# Design review: a helical minibinder for a Streptomyces carboxymuconolactone decarboxylase-like protein

The starting design is a 70-residue minibinder that lays two helices against a carboxymuconolactone decarboxylase-like domain-containing protein from Streptomyces.

Target sequence: MNHPADRLARGRAMMHLISPRLGGDMTDGLHEVAPDFEELLLGFAFADVWARDVLPLRERALVRLGALTALGAPATATRANIDSALRAGLSREEVSEAILQTLPYAGFPHAIASLEILRDSTTPPSCRDA

Starting design: SYEEEEATLKYLLPMHRRNLRRKRRQMAAVRAKGSESAESERQLENDAIEIRLAKEAIADVEEELRELQQ

This is the structural model for those sequences.
Amino acid sequence: MNHPADRLARGRAMMHLISPRLGGDMTDGLHEVAPDFEELLLGFAFADVWARDVLPLRERALVRLGALTALGAPATATRANIDSALRAGLSREEVSEAILQTLPYAGFPHAIASLEILRDSTTPPSCRDA
Amino acid sequence: SYEEEEATLKYLLPMHRRNLRRKRRQMAAVRAKGSESAESERQLENDAIEIRLAKEAIADVEEELRELQQ
């Protein structure tokens, strides 16, 4: 049984593992308007959900990318997910294909936004295990 | 502040090191079975990815700590 402080620590480590550019800045100042926001983000989203490993890391990244694209998520979130997917060993072609696969459901504007972020990404895909 | 950043980094480092050790044990266990099934190969591939990411996270934390301490 994990202590609540351990849950937040696990979430912070998971976020750093998959999206190191987010660092600790993602929650900066938000506690002023949403006091429990850090616990919800780090604890629930990362420690409780993202850390679930029935799907391998690359498949989890594809699910998130598709969802973020379909929602028209803010560029910061979409960029972090694209970078994470590339670091997990997905090729730029595979990331592009995941975005294209959302077209029937998300439409062109959201897909264009994600494709522009991929185009502008400087994160190289990992070559060691891809 | 530098003090809060340093505390966070010192907190993350053992977490990533524990994760790395766990994944190495998982990979070793799969290899010890000797199976060449598609499922085993997928598991080994995922374990290798997670080990690489954990090593990168450790290196990142170590570099940031070094920079703060200069």

On binder helix 1, Tyr11, Leu12, Met15 and His16 cover a helical stretch of the target from Ala9 to Leu17. Helix 2 meets a more basic surface: binder Glu45, Glu50 and Glu56 pair with target Arg58, Arg60 and Arg87, respectively, while binder Ile49 and Leu53 supply nonpolar contact.

All structures and outcomes here are computed predictions, not laboratory measurements. Each variant is built on, and compared with, the best design so far, called the reference. Swaps are always in the binder.

## 1. Leu12 to Trp, Arg52 to Asp

This variant comes out behind in the prediction, so the starting design remains the reference. Trp12 covers the same target residues as leucine: Arg12, Ala13 and His16. Asp52 rests against target Arg128 but gives up arginine's hydrogen bonds to target Ser126 and the Arg87 backbone. Aspartate cannot donate such bonds, which may explain the setback.

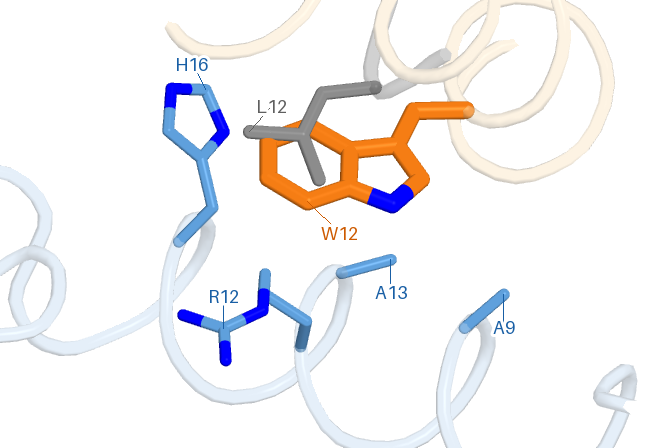
Leu12 to Trp beside target Arg12, Ala13 and His16, with the old side chain gray, the new one orange and target residues blue. Dashes in these pictures mark polar contacts in a single prediction; the text follows the consensus of the predictions, so the two can differ.

## 2. Asn46 to Leu, Arg52 to Gln

The prediction puts this pair behind the reference. Leu46 lies against target Pro56 and Arg58 but cannot make asparagine's hydrogen bond to the target Leu57 backbone. Gln52 trades arginine's hydrogen bonds for contact with target Cys127. Salt bridges to target Arg58 and Arg87 also disappear, so lost polar contacts are a plausible cause.

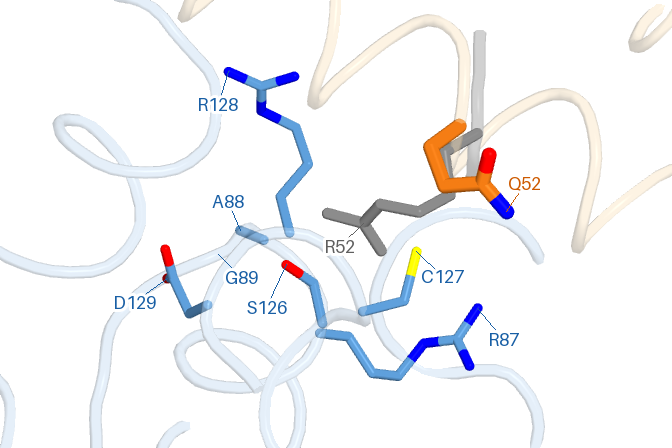
Arg52 to Gln with target Arg87, Ser126 and Cys127.

## 3. Pro14 to Ala, Met15 to Phe, Glu56 to Asp

These swaps come out about level and are not kept. Position 14 makes no lasting target contact either way. Phe15 retains target Ala13 but loses methionine's contact with Ala9 and Arg10, and the shorter Asp56 no longer bridges to target Arg87. Either that bridge matters little or another change offsets its loss.

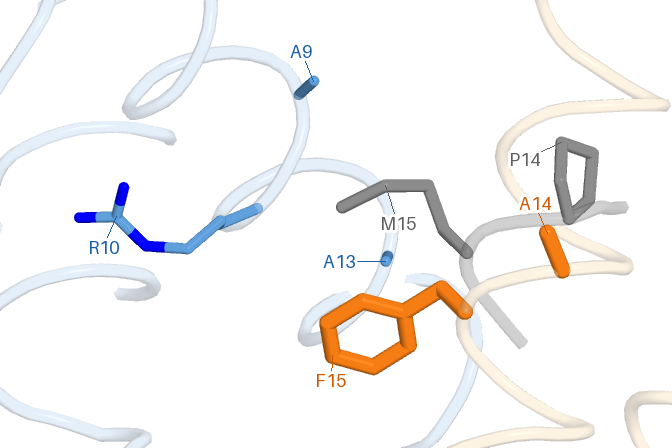
Met15 to Phe and Pro14 to Ala, with target Ala9, Arg10 and Ala13.

## 4. Arg42 to Gln, Ile49 to Leu

The variant falls behind in the prediction and is set aside. It cannot be placed reliably on the target, so its contacts are unknown. In the reference, Ile49 sits against target Arg58 and Ala88, while Arg42 has no steady partner. Those contacts do little to explain the cost of such mild swaps.

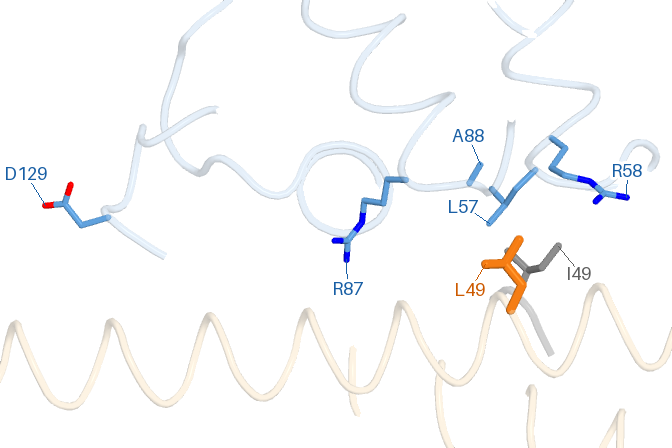
Ile49 to Leu with target Leu57, Arg58 and Ala88.

## 5. Glu45 to Asp, Ala54 to Ser

The prediction is essentially unchanged, and the reference stays. Shortening Glu45 removes its salt bridge to target Arg58, while position 54 only grazes target Leu17 as either residue. This particular bridge therefore seems dispensable.

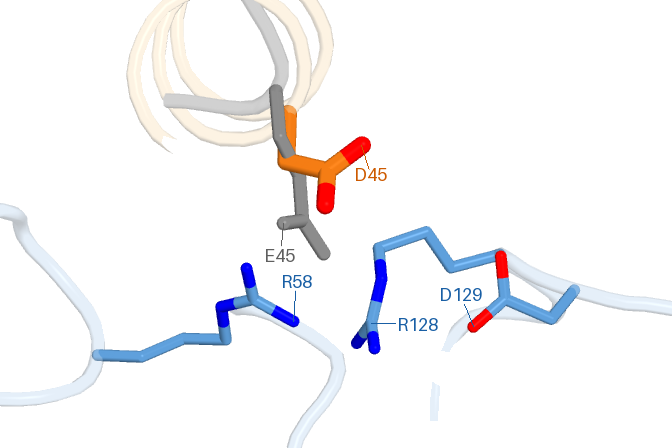
Glu45 to Asp near target Arg58 and Arg128.

## 6. Glu45 to Trp, Leu53 to Glu

Together these swaps come out far behind and are dropped. No dependable bound arrangement emerges. In the reference, Glu45 pairs with target Arg58, and Leu53 lies against target Leu17 and Arg87. Since the previous variant tolerates losing that bridge, the likelier causes are tryptophan's bulk or the cost of stripping water from a glutamate beside target Leu17.

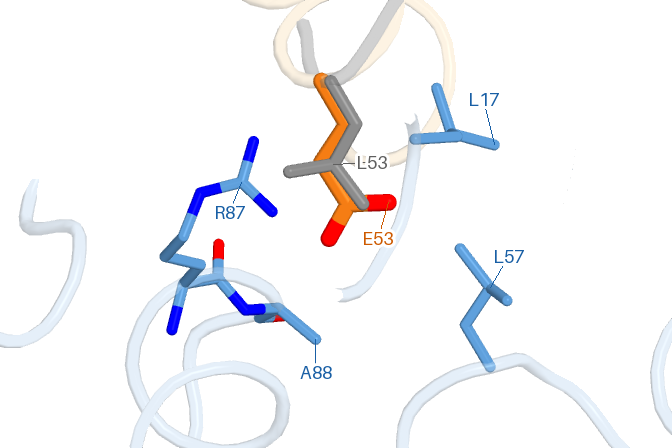
Leu53 to Glu, laid onto the reference pose, with target Leu17, Leu57 and Arg87.

## 7. Lys23 to Met, Asn46 to Met

This variant lands far behind in the prediction and is discarded. Its position on the target is uncertain. Lys23 only brushes target Asp53 in the reference, whereas Asn46 touches target Pro56 and hydrogen-bonds to the Leu57 backbone. The methionines remove a charge near an acid and lengthen a side chain close to the target backbone, and either might hurt.

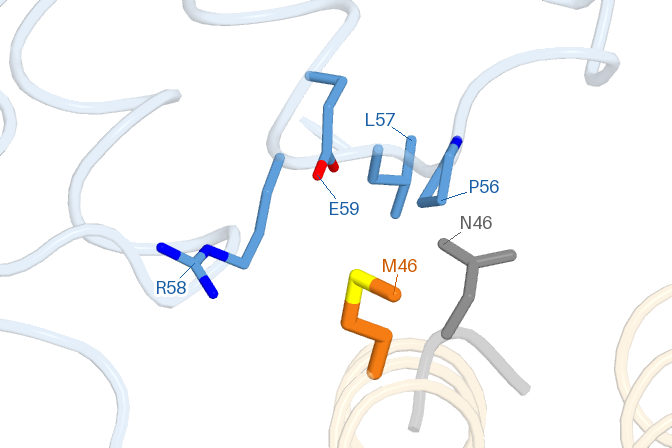
Asn46 to Met beside target Pro56, Leu57 and Arg58.

## 8. Asp47 to Leu, Ile49 to Asp

This pair comes out ahead in the prediction and becomes the reference. Where Ile49 leans on target Arg58 and Ala88, Asp49 forms a salt bridge with Arg58. Binder Arg52 gains a hydrogen bond to the target Ala88 backbone, though it also nears the like charge of Arg58, and binder Asp60 loses its bond to target His16. Position 47 has no steady contact before or after, so charge pairing at 49 is the likelier source of the gain, although the swaps are not separated.

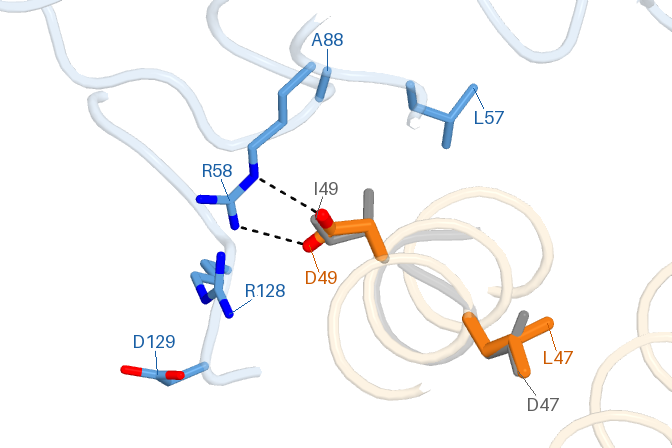
Ile49 to Asp and Asp47 to Leu, with target Arg58, Ala88 and Arg128.

## 9. Tyr11 to Asp, His16 to Ile, Glu45 to Tyr

The prediction leaves this variant far behind the new reference. Its contacts cannot be read with confidence. In the reference, binder His16 hydrogen-bonds to the target's own His16 and touches Ala13 and Leu17, and an isoleucine side chain cannot make that bond. The other swaps take a ring off target Ala9 and a charge away from target Arg58, so the blame may be shared.

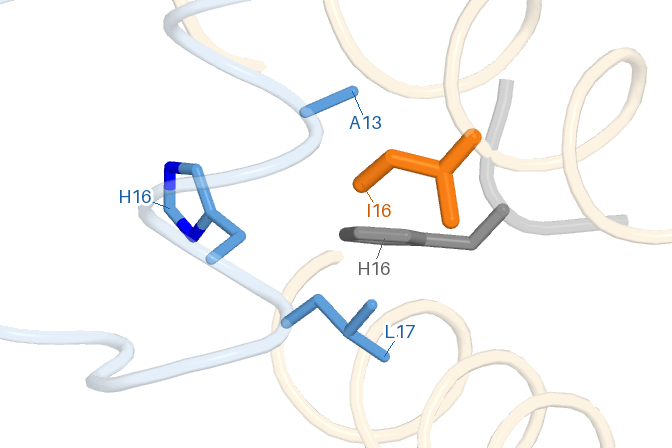
Binder His16 to Ile with target Ala13, His16 and Leu17.

## 10. Leu53 to Tyr, Ala57 to Asn

These swaps also finish far behind and are not kept. The binder has no convincing placement. Leu53 normally fits against target Leu17 and Arg87, with Ala57 skimming target His16 and Leu17. Both replacements are larger and more polar, and may crowd the nonpolar surface around that target leucine.

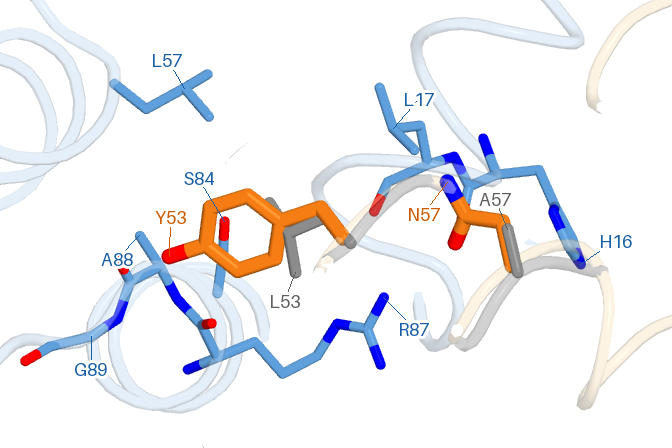
Leu53 to Tyr and Ala57 to Asn, laid onto the reference pose, with target His16, Leu17 and Arg87.

## 11. Arg42 to Glu, Arg52 to Thr

The reference stays far ahead of this variant in the prediction. How the variant would sit is unresolved. In the reference, Arg42 now pairs with target Glu59, which a glutamate would be expected to repel. Arg52 bonds to the backbone of target Arg87 and Ala88, probably beyond threonine's reach.

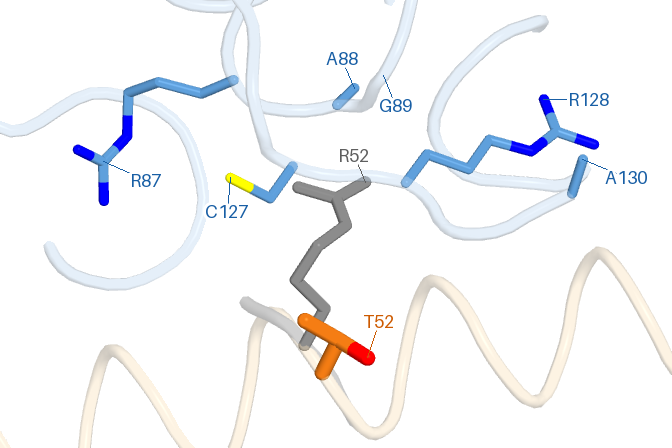
Arg52 to Thr with target Arg87, Ala88 and Arg128.

## 12. Leu12 to Phe, Met15 to Phe, Asn19 to Phe

The three phenylalanines come out ahead and are carried forward. Phe12 keeps leucine's contacts with target Arg12, Ala13 and His16. Phe15 holds target Arg10 and Ala13 and exchanges Ala9 for Met14, while Phe19 settles onto target Leu17, which asparagine hardly reaches.

Binder Arg22 and Lys23 gain salt bridges to target Asp53, though Lys23 also approaches target Arg60. Binder Glu45 loses its bridge and Asn46 its backbone bond. Fuller nonpolar coverage plausibly helps, but no single ring can take the credit, and Phe15 also appears in the level third variant.

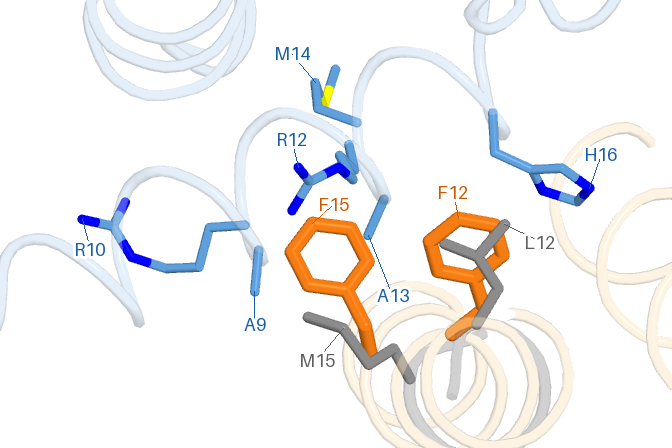
Leu12 to Phe and Met15 to Phe, with target Arg10, Arg12, Ala13, Met14 and His16.

## 13. Phe15 to Val, Lys23 to Arg, Val61 to Leu

This set drops far behind in the prediction, leaving the reference in place. The modelled complex is too uncertain to interpret. Valine probably cannot span target Arg10, Ala13 and Met14 as Phe15 does, and it suits helices less well. Arg23 preserves the charge that pairs with target Asp53, and Val61 has only glancing contact with target His16, though neither swap can be cleared.

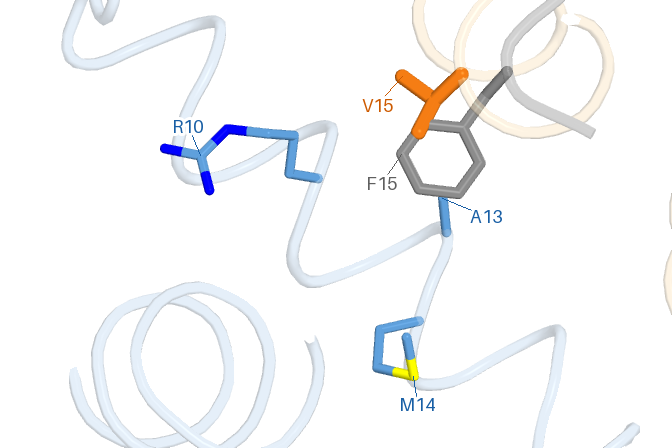
Phe15 to Val with target Arg10, Ala13 and Met14.

## 14. Asn46 to Tyr, Glu50 to Leu

The pair comes out far behind and is dropped. It finds no trustworthy position on the target. In the reference, both residues touch target Pro56; Asn46 hydrogen-bonds to target Arg58, and Glu50 to the target Leu57 backbone. Leucine cannot replace the latter bond, and tyrosine may be too large for position 46.

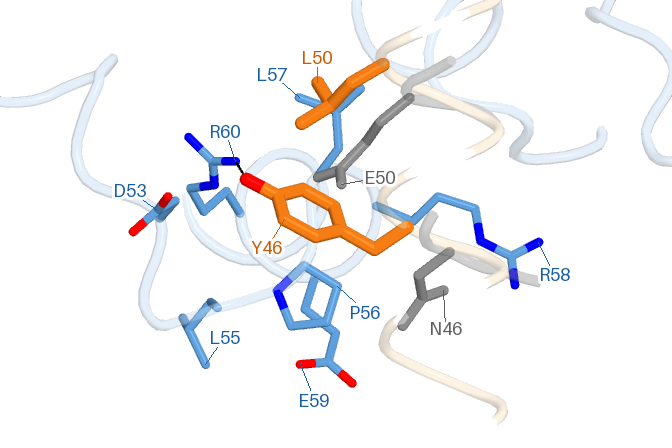
Asn46 to Tyr and Glu50 to Leu, with target Pro56, Leu57 and Arg58.

## 15. Phe15 to Asp, Phe19 to Val, Arg52 to Asn

In the prediction this variant trails far behind, and the reference holds. No reliable interface is obtained. Asp15 puts a charge where a ring covers target Ala13 and Met14, Val19 offers less surface to target Leu17, and Asn52 may fall short of the target Arg87 backbone. Both helices plausibly suffer at once.

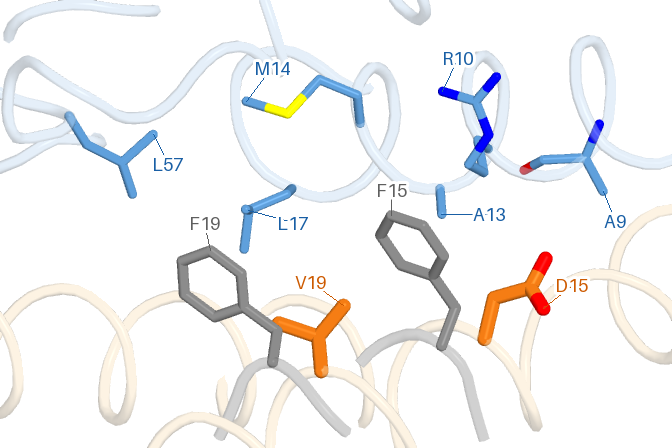
Phe15 to Asp and Phe19 to Val, with target Ala13, Met14 and Leu17.

## 16. Pro14 to Ala, Asn46 to Ala

The two alanines come out ahead in the prediction and enter the reference. Ala46 keeps contact with target Pro56 while giving up the hydrogen bond to Arg58, and binder Leu53 shifts from target Ala88 to Leu17. Position 14 still has no steady partner. These contacts do not clearly explain the gain. Alanine favors helices more than proline or asparagine does, which may help, although Ala14 brings no net gain in the third variant's combination.

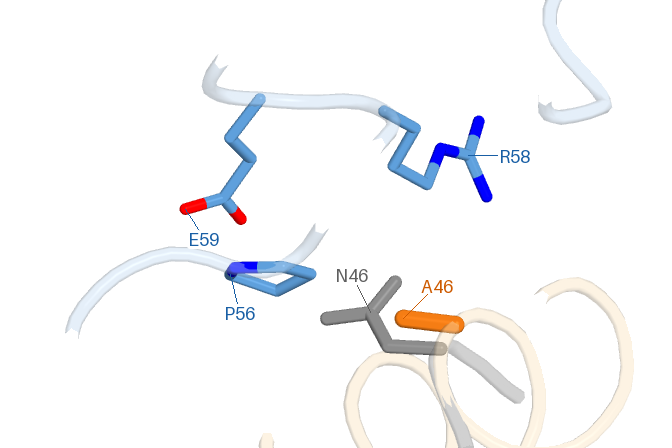
Asn46 to Ala with target Pro56, Arg58 and Glu59.

## 17. Phe12 to Trp, Asp60 to Leu

This variant comes out behind and is not kept. Trp12 holds target Ala13 and His16 but loses Arg12. Leu60 reaches target Pro20, whereas aspartate has no steady contact. Both variants containing Trp12 fall behind, suggesting that the larger ring fits less well, though it is never tested alone.

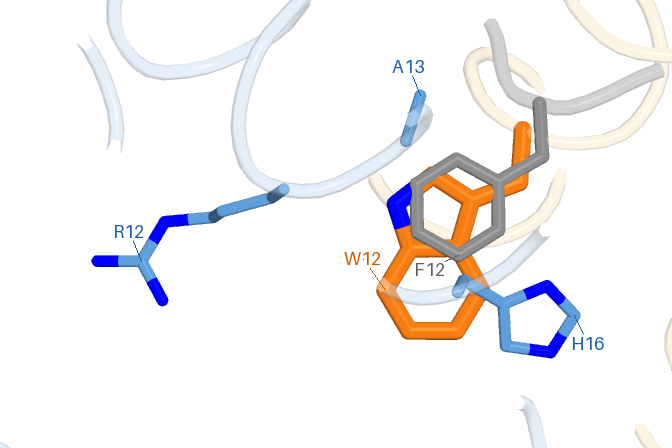
Phe12 to Trp with target Arg12, Ala13 and His16.

## What this target wants from a binder

The best design is variant 16, which comes out far ahead of the start and has a confidently predicted interface. It carries Phe12, Ala14, Phe15, Phe19, Ala46, Leu47 and Asp49.

Final design: SYEEEEATLKYFLAFHRRFLRRKRRQMAAVRAKGSESAESERQLEALADEIRLAKEAIADVEEELRELQQ

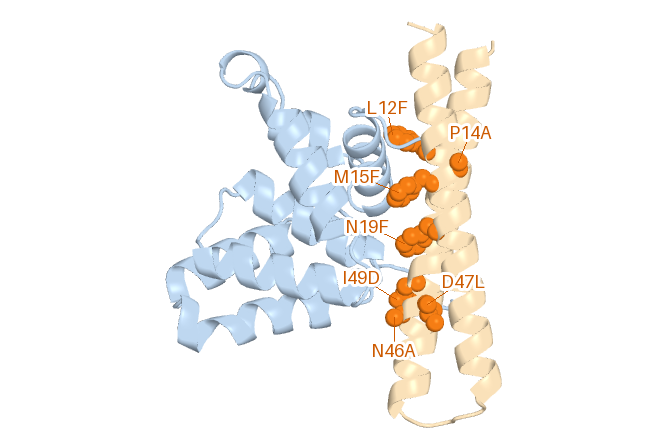
The final complex, with the target pale blue, the binder pale orange and side chains that differ from the start as orange spheres.

On helix 1, the predictions favor an aromatic face. Binder Tyr11, Phe12, Phe15 and Phe19 cover the target helix around Ala13, Met14 and Leu17, and binder His16 hydrogen-bonds to target His16. Further along, basic residues at 22 and 23 pair with target Asp53.

On helix 2, they favor an acid at 49, which joins binder Glu45 in pairing with target Arg58 and Arg128, and a small residue at 46 against target Pro56. Binder Glu50 and Arg52 provide long polar side chains that reach the target backbone at Leu57 and Arg87, respectively. Binder Leu53 provides a medium-sized nonpolar one against target Leu17 and Arg87.

The predictions disfavor variants with tryptophan at 12, valine or aspartate at 15, larger residues at 46, shorter replacements for Arg52, or glutamate or tyrosine at 53, as well as those that put nonpolar residues in place of binder His16 or Glu50. Because every variant combines swaps, each of these preferences remains an inference.